# Editing a minibinder against a MarR-type helix-turn-helix protein

An arginine on one of the target's helices stood out at this site, because side chains from two different binder helices met around it. The target was an HTH marR-type domain-containing protein from Sphingomonadales, possibly a single domain of it, and the binder was a 94-residue minibinder. All structures and binding effects here were computed rather than measured.

Target sequence: MAVLTSAFDNLLGYQMRRATAVLMADFVRTLSDFDMRPAEVTTLLVIAENPDCSQSEVGEAIAIKRANMVPIIARLIERDLVARTRVDGRSLALRVTEKGADLAADAWRRIAEHEARFRDRLAPEDLQTVLAALPVLRTAIDDAPSVGEQ

Starting binder: GSEKTAEKAKNLMEAVLYSDAEKRGITDQAKLEKELAERLEDLQTVINMLYDAPNPNLLIDSYLQQVADDHPGSDDELFDELEANLRKFAAEIR

Co-folded model of the target and the binder:
């Protein structure tokens, strides 16, 4: 029996990386026929939930660099999933088209099925513990509060 | 050539940023210089993308919308010059 992983079983980062790989693989497979990268799907969903948002606001919300948002938005407009509307001067807001709204609704249904496949593996108490704990880890090391500061 | 047009885009982006700062009353020079460096890096990234962009005008539209979002007080004439310059650049490299 190969036991190379037993030395790492207590490492938080190792376990998280392994779990994330499984979740991401299922997420990509679940949405594979959309012909869209995960960032493009996420962007479409954020715009659908926030009509008349700006391109900058979307990039900040999902932590995507300004320059990388440029081709994402261009692709969504090219596919007639998102449109711009004039706000003032040169400022244009984003909203989904009817085609974009239909695709976003389908994406949410599939994401719900994807989520259920993993959430149903956990007792409700364990799920709540994980959901409460993970935000603590997302805080940057330099910005994290001192130990015992709850 | 296209190299000169790309360099002009950088000068125009700088002018756009400082016209916005003047309009909005932003005077912290260190903050403005940091922001300029970031905006020029963004511009260079987009310039590089234009060489292989299947729809360069859509890419330019999206970039210009990012500039408009970031610099809402920028001078209209400078913004229009930046747009014209980027479209000229895209035409030159095709």
């Amino acid at each position: 029996m190969a036991v190379l992983t037993s030395a790492f079983d207590n490492l938080l980062g190792y376990q998280m990386r392994r779990a994330t790989a499984v979740l991401m693989a299922d997420f990509v497979r679940t949405l594979s026929d959309f012909d869209m990268r995960p960032a493009e799907v996420t962007t479409l969903l954020v715009i659908a939930e926030n009509p008349d948002c700006s391109q900058s606001e979307v990039g900040e919300a999902i932590a995507i660099k300004r320059a990388n948002m440029v081709p994402i938005i261009a692709r969504l407009i090219e596919r007639d999933l998102v449109a711009r509307t004039r706000v003032d001067g040169r400022s244009l807001a984003l909203r989904v088209t009817e085609k974009g709204a239909d695709l976003a609704a389908d994406a949410w249904r599939r994401i719900a099925e994807h989520e259920a496949r993993f959430r149903d593996r956990l007792a409700p108490e364990d799920l709540q513990t994980v959901l409460a704990a993970l935000p603590v880890l997302r805080t940057a090391i330099d910005d994290a509060p001192s130990v015992g500061e709850q | 050539g296209s190299e000169k047009t790309a360099e002009k885009a950088k000068n125009l982006m700088e002018a756009v940023l400082y016209s916005d700062a003047e309009k909005r009353g932003i005077t912290d020079q260190a903050k403005l210089e940091k922001e300029l460096a970031e905006r020029l890096e963004d511009l260079q990234t987009v310039i590089n993308m234009l060489y292989d962009a299947p729809n360069p005008n859509l890419l330019i539209d999206s970039y210009l919308q990012q500039v408009a979002d970031d610099h809402p007080g920028s001078d209209d004439e400078l913004f229009d010059e930046l747009e014209a310059n980027l479209r000229k650049f895209a035409a030159e490299i095709r």

That arginine was the target's R66. Binder helices 2 and 3 flanked it and covered the target's A67, V70 and P71. Helix 3 also hydrogen-bonded to target Q55 and S56, while the following loop and helix 4 met target R90.

## Round 1: T45P and D70W

The binder's T45, in helix 2, rested on target A67, and its D70, in helix 3, formed a salt bridge with target R66. The prediction was that these edits may render the binder less potent than the starting design.

P45 made no lasting contact, and W70 lay against target R66 without the charge pairing. The binder's E41 picked up a salt bridge to that arginine, but its V46 came off target V70. Proline may have distorted helix 2, though its effect was not isolated.

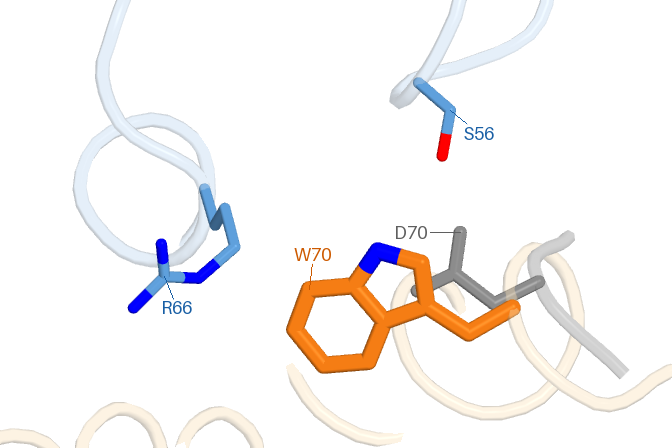
D70W is shown near target S56 and R66, with the old side chain gray, the new one orange and target residues blue. The close-ups each come from a single predicted structure, whose polar contacts are dashed; a bond that most other predictions lack is treated as absent in the text.

## Round 2: D42E and S62D

The binder's D42 touched target A67, while its S62 hydrogen-bonded to target Q55 and the backbone of target V70. Set against the running best, this variant was predicted to be a far weaker binder.

No reliable bound arrangement emerged. My suspicion fell on S62D, since serine can donate a hydrogen bond to a backbone carbonyl and a charged aspartate cannot.

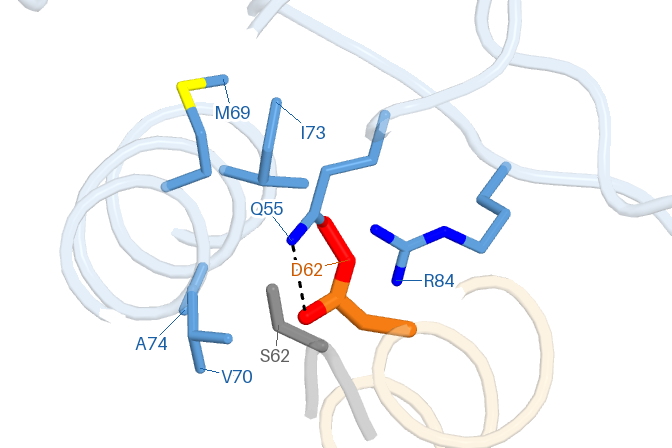
S62D is shown among target Q55, V70, I73 and A74.

## Round 3: R39Q and D42W

Both edits fell in binder helix 2, where R39 lay against target R66 despite their like charges and D42 met target A67. What the pair did, basically, was cut predicted binding sharply.

The complex was too uncertain to read contacts from. Tryptophan may have been too bulky here, and it also removed an acid near the target's arginine.

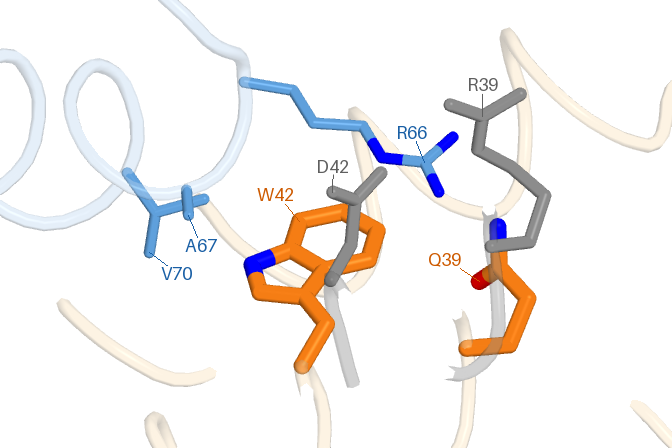
D42W and R39Q are shown beside target R66, A67 and V70.

## Round 4: Q65D and D69F

In binder helix 3, Q65 leaned on target R84 and L92, and D69 hydrogen-bonded to the backbone of target Q55 and S56. My read on the prediction: probably a large loss in affinity, so the starting design stayed the running best.

The binder could not be placed with confidence. A carboxylate suits exposed backbone NH groups and phenylalanine cannot replace those bonds, which made D69F a plausible cause.

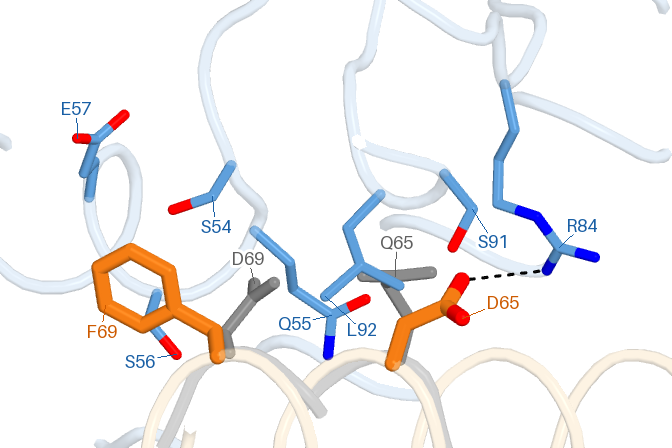
D69F and Q65D are shown with target Q55, S56, R84 and L92.

## Round 5: R39Y and F79Y

The binder's R39 sat against target R66, and its F79, in helix 4, against target R90. Modelling suggested that these edits may make the binder more potent, and both were carried forward.

Each tyrosine kept its predecessor's partner, and the binder's D42 gained a salt bridge to target R66. Aromatic rings pack well against arginine, and removing the positive charge at position 39 probably eased repulsion. Neither tyrosine was tested alone.

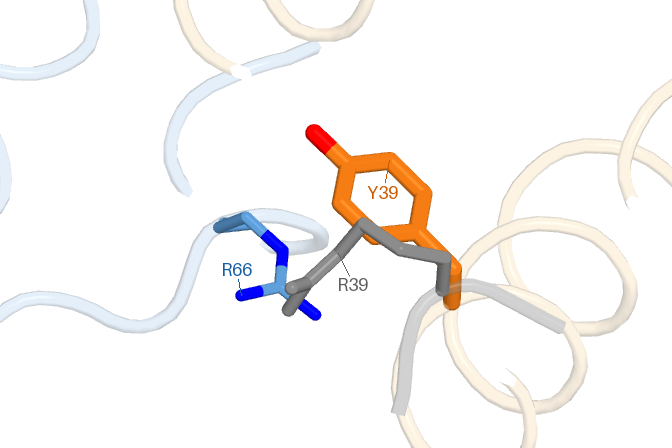
R39Y is shown next to target R66.

## Round 6: Y39V and L58A

The binder's Y39 contacted target R66, and its L58, in helix 3, covered target A74 and E78. Compared with the running best, this variant was a much weaker binder in the prediction.

V39 only grazed the arginine, and A58 reached target E78 but not A74. Hydrogen bonds from binder Q66 to target Q55 and from binder D69 to target S56 also disappeared. Shrinking both side chains likely loosened the fit.

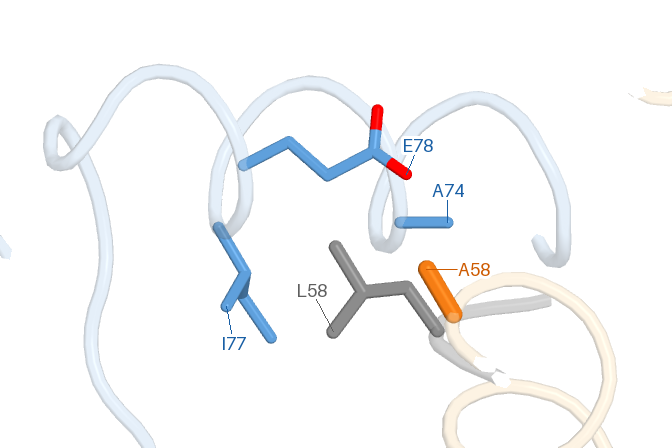
L58A is shown facing target A74, I77 and E78.

## Round 7: Q66W and D76W

The binder's Q66, in helix 3, hydrogen-bonded to target Q55 and S56, and its D76, in helix 4, formed a salt bridge with target R90. In short, the two tryptophans reduced computed binding.

W66 spread over target Q55, S56, R66 and M69, and W76 over target G89 and R90. The original polar bonds were gone, as was binder D69's bond to the target Q55 backbone. Broader packing apparently did not repay those losses.

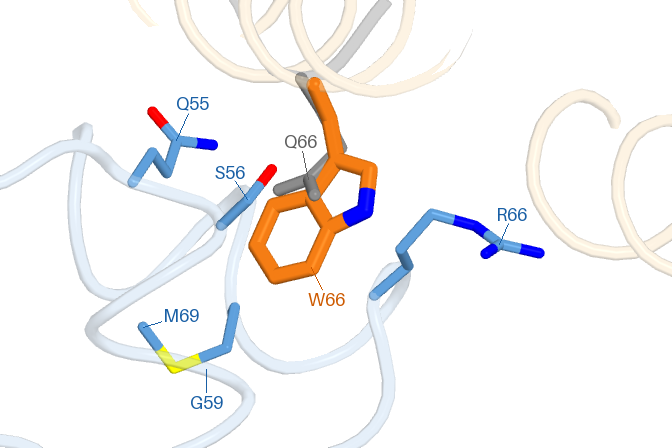
Q66W is shown amid target Q55, S56, R66 and M69.

## Round 8: L58V and Q66K

The binder's L58 lay on target A74 and E78, while its Q66 bonded to target Q55 and S56 and touched target R66. My read here: probably a steep drop in expected affinity.

There was no trustworthy complex to inspect. Lysine would have put a positive charge beside the target's arginine, and valine is shorter and less suited to a helix than leucine, so either could have contributed.

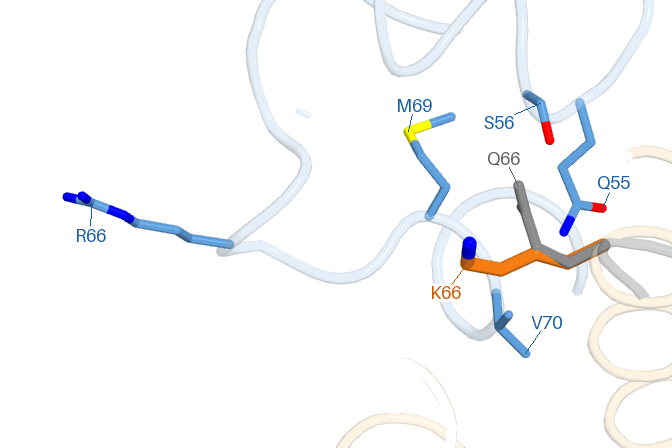
Q66K is shown near target Q55, S56 and R66.

## Round 9: V46H and Y79H

The binder's V46, in helix 2, made a hydrophobic contact with target V70, and its Y79 rested on target R90. The calculation indicated that the histidines may leave the binder less potent than the running best.

H46 hardly reached target V70. H79 stayed on target R90, which gained a salt bridge to binder D80 but lost its bond to the binder's S74 backbone. A polar ring was probably a poor partner for the target's valine.

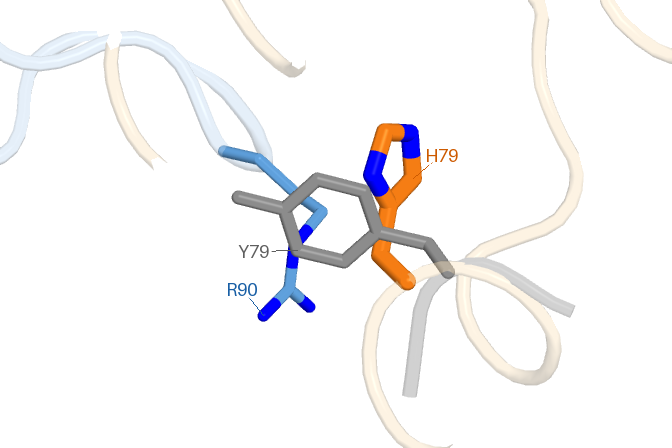
Y79H is shown beside target R90.

## Round 10: P54A and L59F

The binder's P54, in a loop, only brushed target E78, while its L59, in helix 3, sat on target V70 and P71. Against the running best, this variant was modelled as a weaker binder.

A54 remained peripheral. F59 kept both partners and added target A74, and binder D69 gained a hydrogen bond to target S56. The contacts did not explain the decline, although losing proline might have loosened the loop.

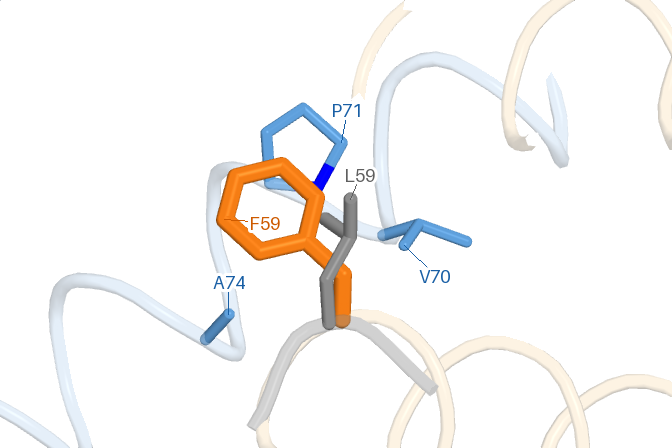
L59F is shown with target V70, P71 and A74.

## Round 11: Q65H and S74H

In the running best, Q65 touched target L92, and the loop residue S74 hydrogen-bonded to target R90 through both backbone and side chain. The net effect of the edits was to lower predicted binding.

H65 added packing and a hydrogen bond with target R84. H74 still bonded to target R90, but no longer through its backbone, and binder D69 lost hold of target S56. The larger rings may have nudged this polar network out of alignment.

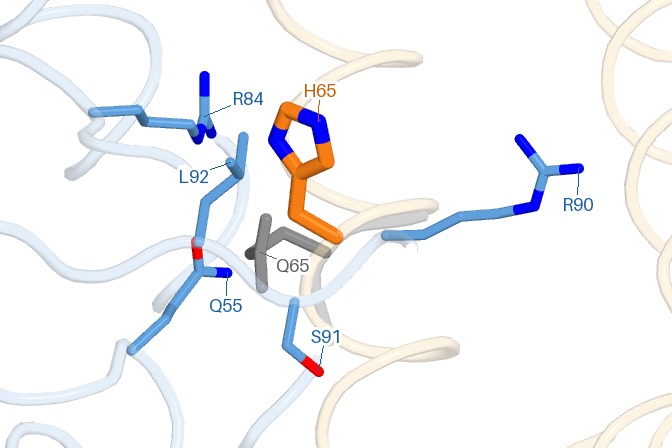
Q65H is shown near target Q55, R84, R90 and L92.

## Round 12: M49I and Y79D

The binder's M49, in helix 2, lay against target P71, and its Y79 against target R90. My take on the computed result: probably a loss in affinity.

I49 kept its contact, D79 formed a salt bridge with target R90, and binder Y39 gained a hydrogen bond to target R66. Possibly the ring at position 79 was worth more than another acid, since binder D76 already supplied one. Isoleucine's branching could also have mattered.

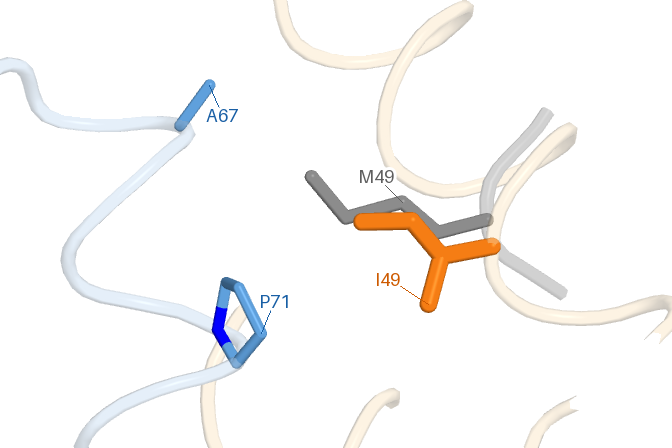
M49I is shown beside target A67 and P71.

## Round 13: L59M and Q65R

The binder's L59 contacted target V70 and P71, and its Q65 contacted target L92. The prediction was that these edits may make the binder far less potent than the running best.

M59 retained the same partners. R65 pressed against target R84 and L92, while binder D69 again lost target S56. As with histidine, extra bulk at position 65 may have disturbed that neighbor, this time with a positive charge near a target arginine.

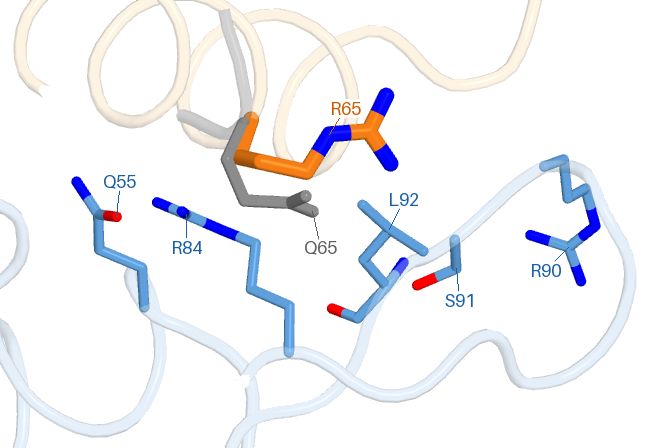
Q65R is shown among target Q55, R84, R90 and L92.

## Round 14: A53D and Q65A

The binder's A53, in a loop, had no stable target contact, and its Q65 rested on target L92. Set against the running best, this variant was predicted to be a stronger binder, and both edits were kept.

D53 just brushed target R75, and A65 only skimmed target Q55, R84 and L92, so direct contacts offered little explanation. Alanine may have stabilized helix 3 or given it room to settle, and aspartate may have added a weak attraction to the arginine.

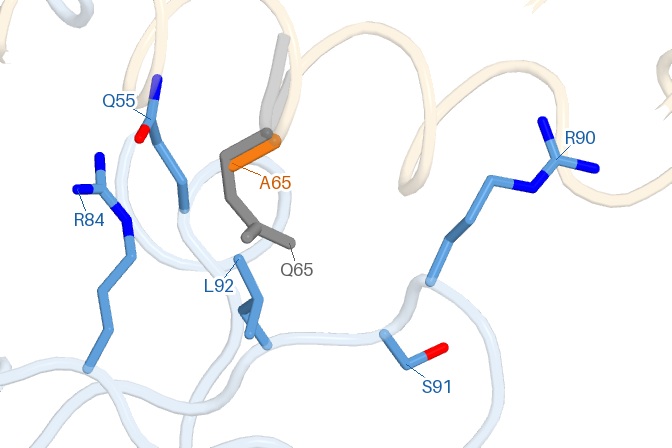
Q65A is shown with target Q55, R84, R90 and L92.

## Round 15: S62N and D70Y

The binder's S62 hydrogen-bonded to target Q55 and the target V70 backbone, and its D70 by now bonded to target S56. My read: probably no real difference in predicted affinity, and the running best stood.

N62 kept the backbone-mediated bonds and reached target I73, but lost the side-chain bond to target Q55. Y70 lay on target S56, E60 and R66 and hydrogen-bonded to that glutamate. Binder D61 gained a salt bridge to target R84, while binder D69 lost its bonds to the target backbone. Gains and losses plausibly cancelled.

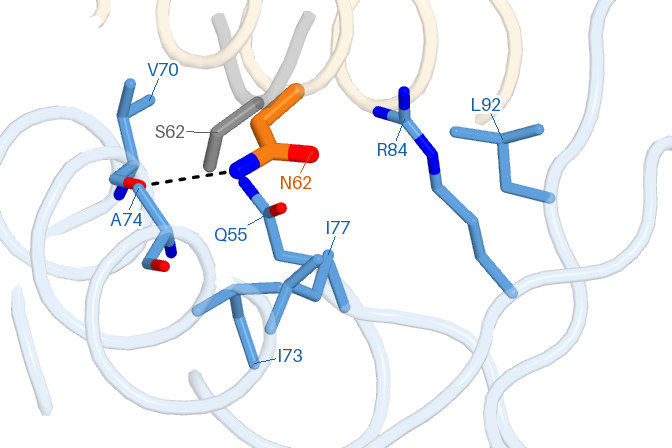
S62N is shown near target Q55, V70 and I73.

## The resulting design

The overall best came from round 14 and carried R39Y, A53D, Q65A and F79Y. It was predicted to bind far better than the start, with a confidently modelled interface.

Final binder: GSEKTAEKAKNLMEAVLYSDAEKRGITDQAKLEKELAEYLEDLQTVINMLYDDPNPNLLIDSYLAQVADDHPGSDDELYDELEANLRKFAAEIR

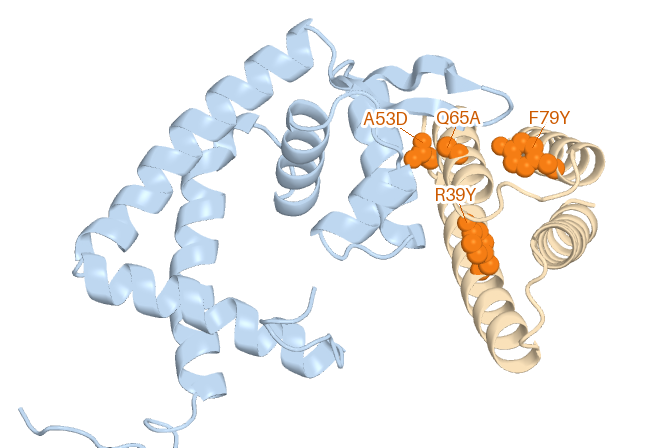
The final complex is shown with the target pale blue, the binder pale orange and side chains that differ from the start as orange spheres.

## What this target wants from a binder

Because edits always came in pairs, these preferences are inferences. Around target R66 and R90, the predictions favored an aromatic ring plus an acid: binder Y39 and D42 for the former, and Y79 and D76 for the latter, supported by S74.

Along the target's V70 and P71, they favored keeping the binder's hydrophobic V46, M49 and L59, with L58 nearby. At target Q55 and S56, they favored the hydrogen bonds of binder S62, Q66 and D69, with a small residue at position 65. Asparagine at 62 was tolerated alongside tyrosine at 70, even without D69's backbone bonds.

Designs fared worse in the predictions when they included proline in helix 2, bulk at position 65, an acid at 62, shorter side chains at 39 and 58, or large aromatics in place of the polar residues at 42, 66, 69 and 76.